# Reading a nanobody interface with a DUF2203 family protein

The target is a bacterial DUF2203 family protein.

Target sequence: MKLFTVEEANRLLPKVRAIVEEIQRAHRQLRAFREEARRAAQKSEANGGIDGGALFAAALVGMSERILELETLGVQLKDCERGLVDFPHLRDGRVVLLCWHVGEGDQIEWWHEWDAGFAGRQRL

Starting nanobody, numbered sequentially along its chain: QVQLQESGGGLVQAGGSLRLSCAASGSIESITQAGWYRQAPGKQREFVAISIGGETAEAGSVKGRFTISRDNAKNTVYLQMNSLEPEDTAVYYCNVRIKRQSYWGQGTQVTVSA

Structure prediction before any mutation:
């Protein structure tokens, strides 16, 4: 497990944002495919063509590769839809999580205890 | 109520190994985080290693040489120190977190001779 300072996490944030935005896009594509498949089954339609299957598989592979890239950086993905990530950080002799999601600015502003999750966020 | 007993320190020659132990007693709650810190004379206390959620991290200066582990059945935390150097000479402190409260050991001296 990598421990980040606030400065290290902020330096990595542009790369993390790009990766997370790709994950969000793949997640939306996968959800759209699942929704279309459900609608087609309800209407008894056989519309799931080879192109749709290939696009679904490509989204899965792309998402898996981006998730692995985050793990290699030591960044924890917590919510694919919201683009929520945590960075392990040493604070006052314990490990906490620096917390950021895509809808936030270009600097990390939040942290929470390891077991508290997003709801327990406190400002830096 | 919670008491920490550190052991395994002492004098060792450079290149040698030691295993530090930190046993927690007086609580029925499980350890959620455990760590080792050290303080050399005239220096501030510095991070050595931590264990949380099945993960571990080590300070860069000890990475590859020191390994933290836990025995949850014994409520005991270990620090395996290999390839010891004179610069590792310090008082080593155990820190454990139980039910959102941190506890510190009294420290154990490690002295590495050239």
């Amino acid at each position: 497990m990598k421990l980040f300072t606030v400065e290290e996490a902020n330096r990595l944030l542009p790369k993390v944002r790009a990766i997370v935005e790709e994950i969000q896009r793949a997640h939306r594509q996968l959800r759209a495919f699942r929704e279309e498949a459900r609608r087609a089954a309800q209407k008894s339609e056989a519309n799931g063509g080879i192109d749709g299957g290939a696009l679904f598989a490509a989204a899965l592979v792309g998402m898996s590769e981006r998730i692995l890239e985050l793990e290699t950086l030591g960044v924890q993905l917590k919510d694919c839809e919201r683009g929520l990530v945590d960075f392990p950080h040493l604070r006052d002799g314990r490990v906490v999580l620096l917390c950021w999601h895509v809808g936030e600015g270009d600097q990390i502003e939040w942290w929470h205890e390891w077991d508290a999750g997003f709801a327990g966020r406190q400002r830096l | 109520q919670v008491q920490l007993q550190e052991s395994g320190g002492g004098l060792v020659q450079a290149g040698g190994s030691l295993r530090l132990s930190c046993a927690a007693s007086g609580s029925i709650e499980s350890i959620t985080q455990a760590g080792w810190y050290r303080q050399a004379p005239g220096k501030q206390r510095e991070f050595v290693a931590i264990s949380i959620g099945g993960e571990t991290a080590e300070a860069g200066s000890v990475k590859g040489r020191f390994t933290i582990s836990r025995d949850n059945a014994k409520n005991t935390v270990y620090l395996q120190m290999n390839s010891l150097e004179p610069e590792d000479t310090a008082v080593y402190y155990c820190n454990v977190r139980i039910k959102r409260q941190s506890y510190w050991g009294q420290g154990t001296q490690v002295t590495v001779s050239a």

Every structure and binding change here is a computer prediction, with nothing measured at the bench.

## The nanobody's CDR loops

Trial 1. What do I52D and A57S, both in CDR2, do to the starting design?

Prediction: Computed binding goes down. The mutations make the loop more polar, but neither design docks in a reliable position, so contacts cannot explain the drop. The starting design remains the incumbent, the best so far.

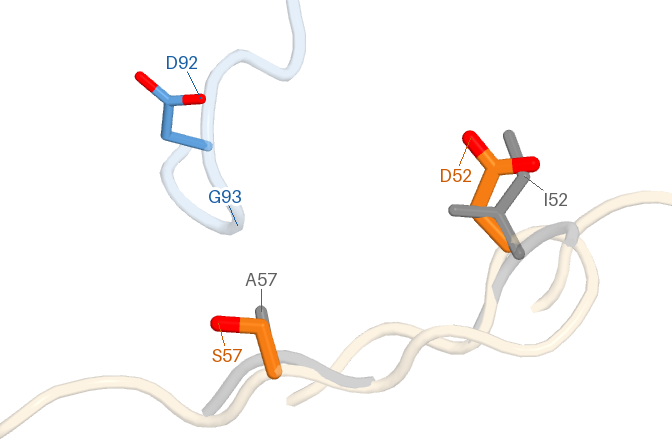
I52D and A57S near target D92 and G93, with the old binder laid onto the new pose, old side chains in gray, new ones in orange and target residues in blue. In every panel, a dashed line is a polar contact in that particular model; some don't hold up in repeat predictions, and the text doesn't count them.

Trial 2. How does Q33I in CDR1 fare together with I50E in CDR2?

Prediction: The pair underperforms in silico. One site loses a polar amide and the other gains a negative charge. With the binding mode still uncertain, the cause is unknown.

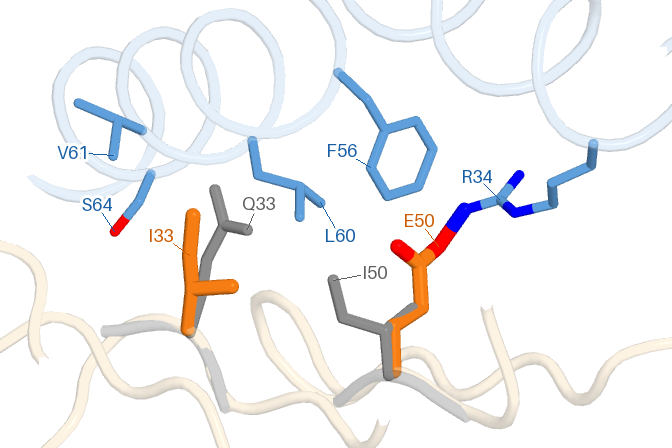
Q33I and I50E with target R34, F56, L60, V61 and S64, the old binder overlaid on the new pose.

Trial 3. What follows when R97E reverses a charge in CDR3?

Prediction: Computed binding falls, and the starting design stays. Again there is no dependable placement from which to read a reason.

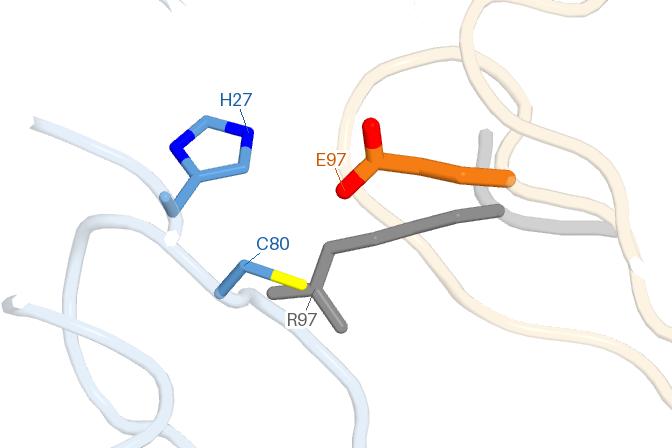
R97E with target H27 and C80, the old binder overlaid on the new pose.

Trial 4. What about S102L, farther along CDR3?

Prediction: Computed binding goes up sharply, and this variant becomes the incumbent. The nanobody now adopts a well-defined pose, with its L102 resting against G93 in a target loop. Glycine leaves the backbone exposed, and leucine plausibly covers that surface better than a small, polar serine.

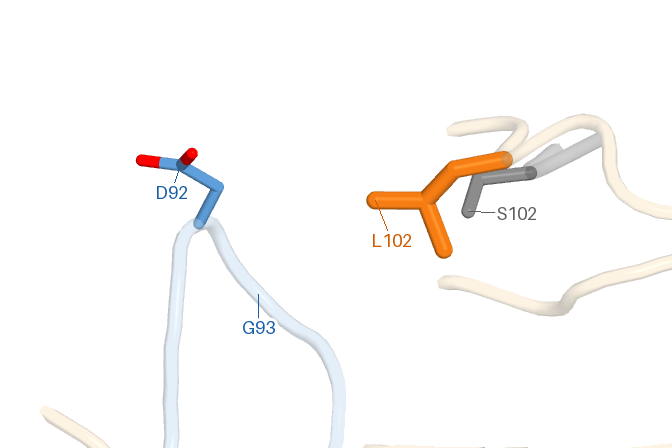
S102L beside target D92 and G93.

## Around target M1, G93 and V95

Trial 5. With L102 in place, how do Q33F in CDR1 and T56N in CDR2 compare?

Prediction: They underperform the incumbent by a wide margin in silico. Binder Q33 had hydrogen-bonded to the backbone of V95 in a target strand, and binder T56 had paired backbone to backbone with target M1. The variant has no reliable pose. Phenylalanine cannot replace glutamine's hydrogen bond, a possible cause, although either mutation could be responsible.

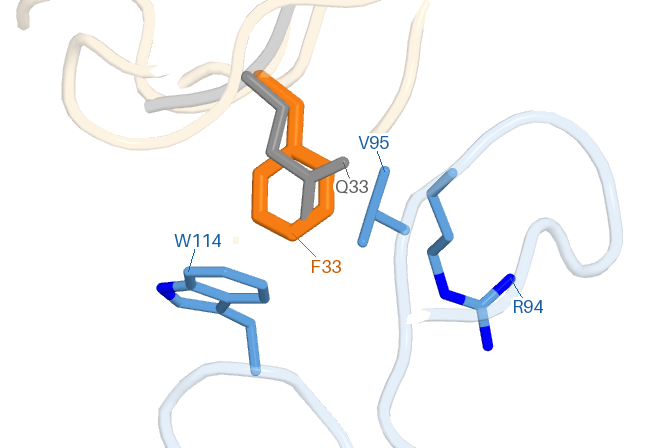
Q33F with target R94, V95 and W114, the variant laid onto the earlier design's pose.

Trial 6. What happens when CDR3 takes both R100Q and L102I?

Prediction: Computed binding drops steeply, and the docking becomes uncertain. Neutral glutamine cannot keep the salt bridge from binder R100 to target D115, while isoleucine may fit target G93 differently from leucine. This trial cannot separate those effects.

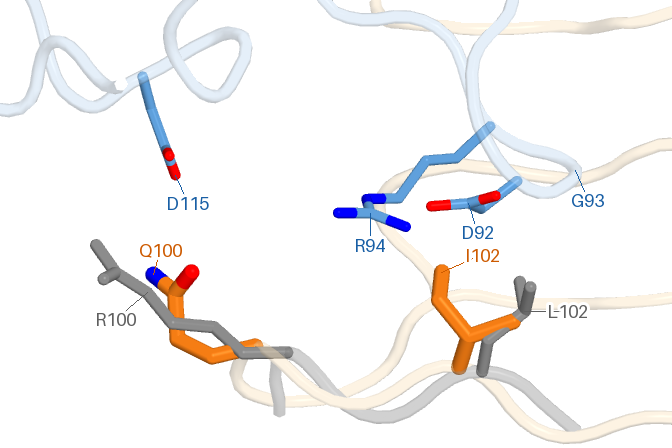
R100Q and L102I with target D92, G93, R94 and D115.

Trial 7. How does the design respond to I52L in CDR2?

Prediction: It underperforms badly in silico. Binder I52 had nestled against target M1, V95 and W114, whereas the leucine variant finds no convincing placement. The two side chains match in size and are both hydrophobic, which suggests that the position of the branch matters.

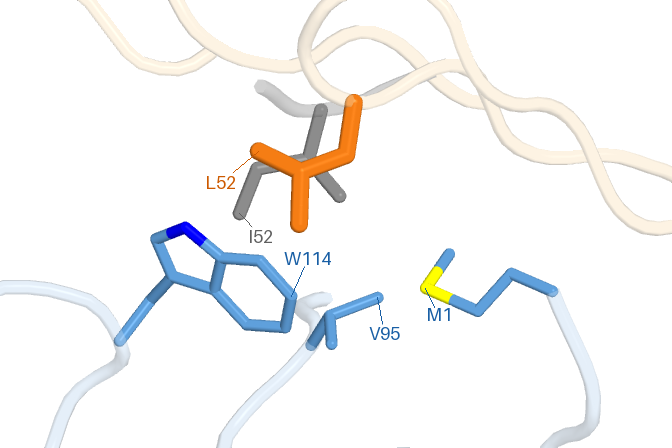
I52L with target M1, V95 and W114.

Trial 8. And I52V at the same site?

Prediction: Valine outperforms isoleucine in silico and joins L102 in the incumbent. Binder V52 touches the same target residues, M1, V95 and W114, so the contacts alone do not explain the gain. Valine keeps the beta branch that leucine lacks, and being smaller than isoleucine, it may fit more easily.

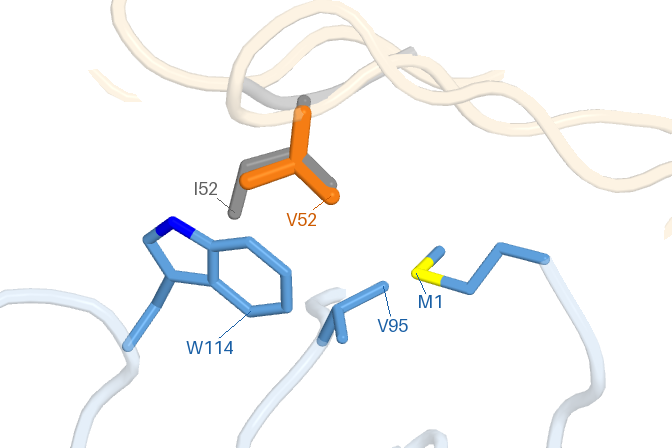
I52V with target M1, V95 and W114.

Trial 9. What comes of combining E55W in CDR2 with N95H in CDR3?

Prediction: Computed binding goes far down. Binder E55 had lain against target M1, and binder N95 had hydrogen-bonded to the backbone of target G93. Now the complex cannot be placed with confidence. Either new ring might be hard to accommodate, but neither is tested alone.

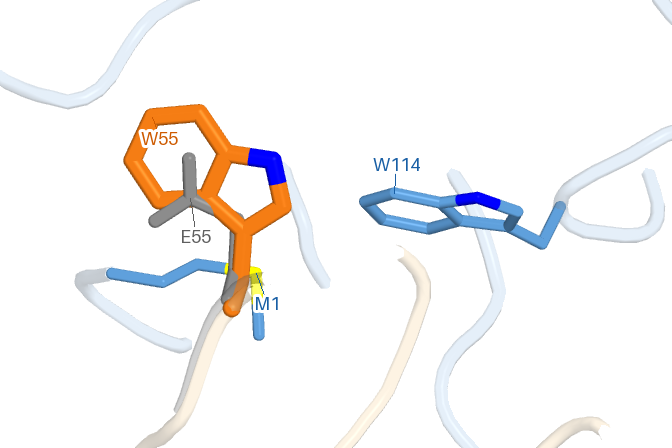
E55W near target M1 and W114.

## The target's E113 to D115 loop and its neighbours

Trial 10. What is the effect of R97Y in CDR3?

Prediction: The variant underperforms in silico. Binder R97 had formed salt bridges with target E113 and D115, despite lying near the positive target R94. Tyrosine hydrogen-bonds to target R94 and E113 and leans on R94. Binder Q33 also gains contact with target R94, and binder R100 with target E113. These additions apparently fail to repay the lost charge pairing.

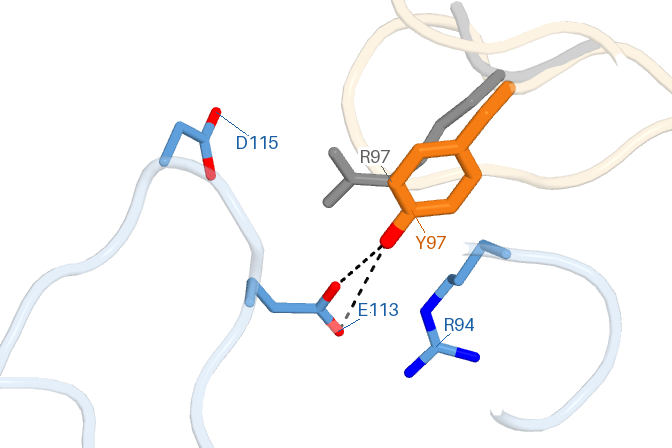
R97Y among target R94, E113 and D115.

Trial 11. Where does L102W in CDR3 leave the design?

Prediction: Computed binding falls heavily. Leucine had covered target G93, and with tryptophan no trustworthy pose remains. Since serine also fares poorly here, the site seems to suit a medium-sized hydrophobic side chain.

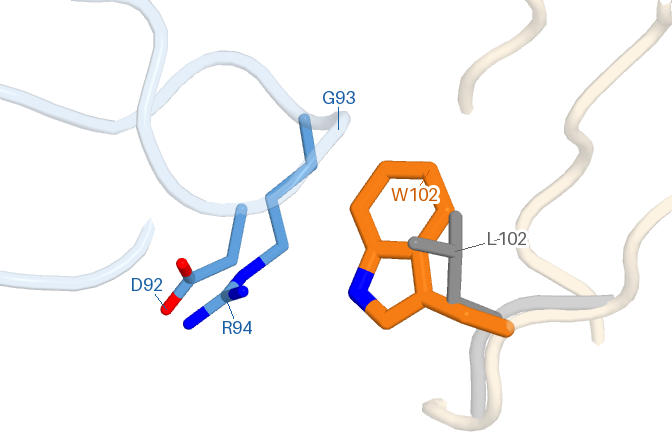
L102W with target D92, G93 and R94, the variant superimposed on the earlier design's pose.

Trial 12. How do E55R in CDR2 and N95M in CDR3 perform together?

Prediction: They outperform the incumbent in silico, and both are carried forward. Binder R55 still lies against target M1, while binder M95 gives up the hydrogen bond and only grazes target G93. Binder V52 loses contact with target M1, and binder R97 settles against target R94 while losing its bridge to target D115.

These contacts offer no clear explanation. Added positive charge might suit a site with several acidic residues, but the gain belongs to the pair.

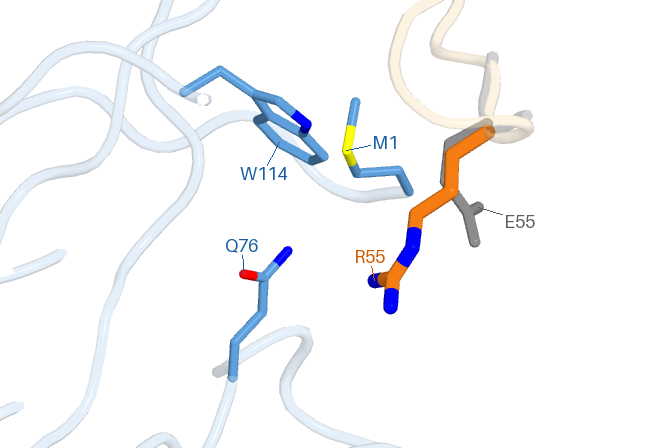
E55R with target M1, Q76 and W114.

Trial 13. What results from R97D and R100N in CDR3?

Prediction: Computed binding goes down a long way. The salt bridges from binder R97 to target E113 and from binder R100 to target D115 disappear. Binder D97 merely brushes target R94, binder N100 rests on target E113, and binder Q33 gains contact with target R94. Replacing two positive side chains with an acid and an amide probably leaves CDR3 poorly matched to this acidic loop.

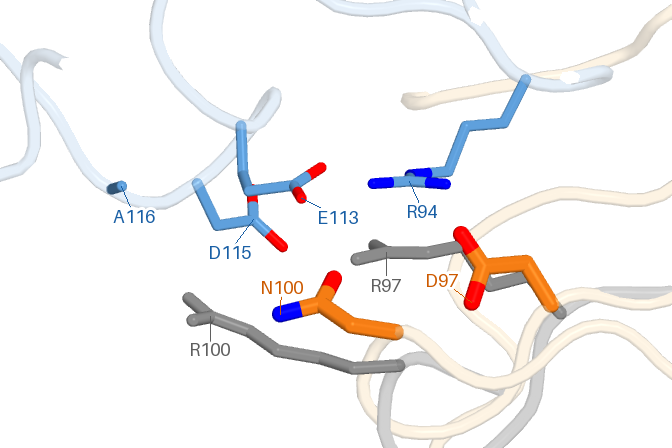
R97D and R100N with target R94, E113, D115 and A116.

Trial 14. In this background, what does the CDR2 reversion V52I do?

Prediction: Isoleucine underperforms in silico, so valine stays. Both contact target V95 and W114. The result agrees with trial 8 and suggests a shape preference that the list of neighbours does not reveal.

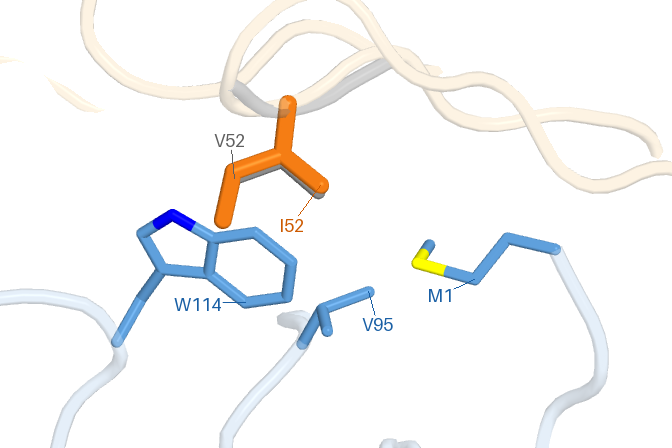
V52I with target M1, V95 and W114.

Trial 15. How does R55Q in CDR2 fare alongside R97I in CDR3?

Prediction: Computed binding declines sharply. Binder Q55 keeps contact with target M1, and binder I97 with target R94, but the salt bridge to target E113 is gone and binder L102 leaves target G93. Removing the like-charge pairing with target R94 seems not to compensate, though each mutation's share is unknown.

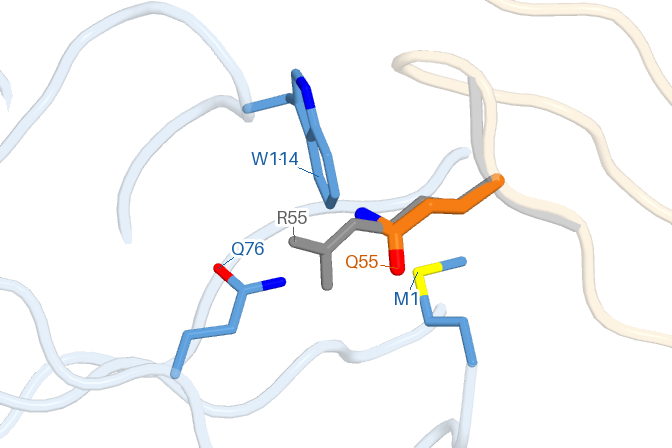
R55Q with target M1, Q76 and W114.

Trial 16. What does R100F in CDR3 do by itself?

Prediction: It underperforms the incumbent in silico. Phenylalanine makes only glancing contact with target D115, where arginine had formed a salt bridge. Binder R97 regains its own bridge to that aspartate, but this appears not to substitute for arginine at position 100.

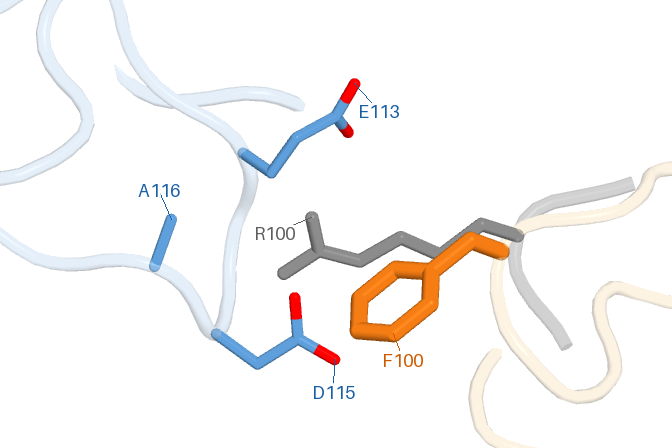
R100F with target E113, D115 and A116.

## The interface as a whole

The best design is the incumbent from trial 12, carrying I52V, E55R, N95M and S102L. It far outperforms the starting nanobody in silico, and its interface is predicted with confidence.

Final sequence: QVQLQESGGGLVQAGGSLRLSCAASGSIESITQAGWYRQAPGKQREFVAISVGGRTAEAGSVKGRFTISRDNAKNTVYLQMNSLEPEDTAVYYCMVRIKRQLYWGQGTQVTVSA

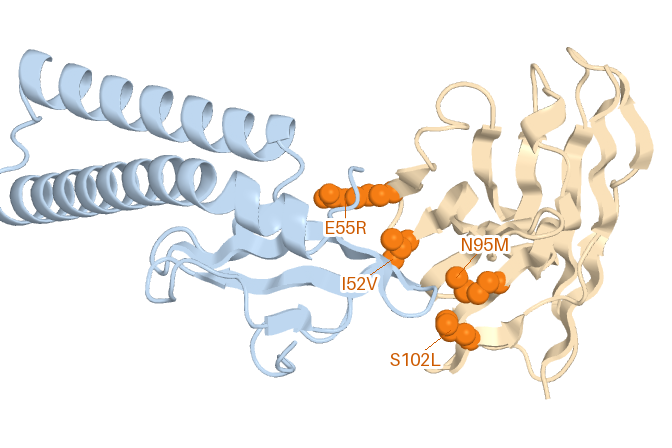
The whole final complex, with the target in pale blue, the binder in pale orange and side chains that differ from the start as orange spheres.

The predictions favor closely fitted aliphatic side chains at two binder positions: leucine at 102 against target G93, and valine at 52 against target V95 and W114. They also favor arginines at binder 97 and 100, facing target E113 and D115. Binder R55 and M95 are supported only as a pair.

Around these, the modelled interface uses hydrogen bonds to the target backbone: binder Q33 to target V95, framework Y37 to target G93, and the main chain of binder T56 to target M1. Binder F47 adds packing against target L3 and L90, binder I50 against target R94 and V95, and binder A57 against target M1 and L3. None of these positions is tested alone.

The predictions argue against serine or tryptophan at binder 102, leucine at 52, and giving up either arginine facing the acidic loop, even in exchange for new contacts.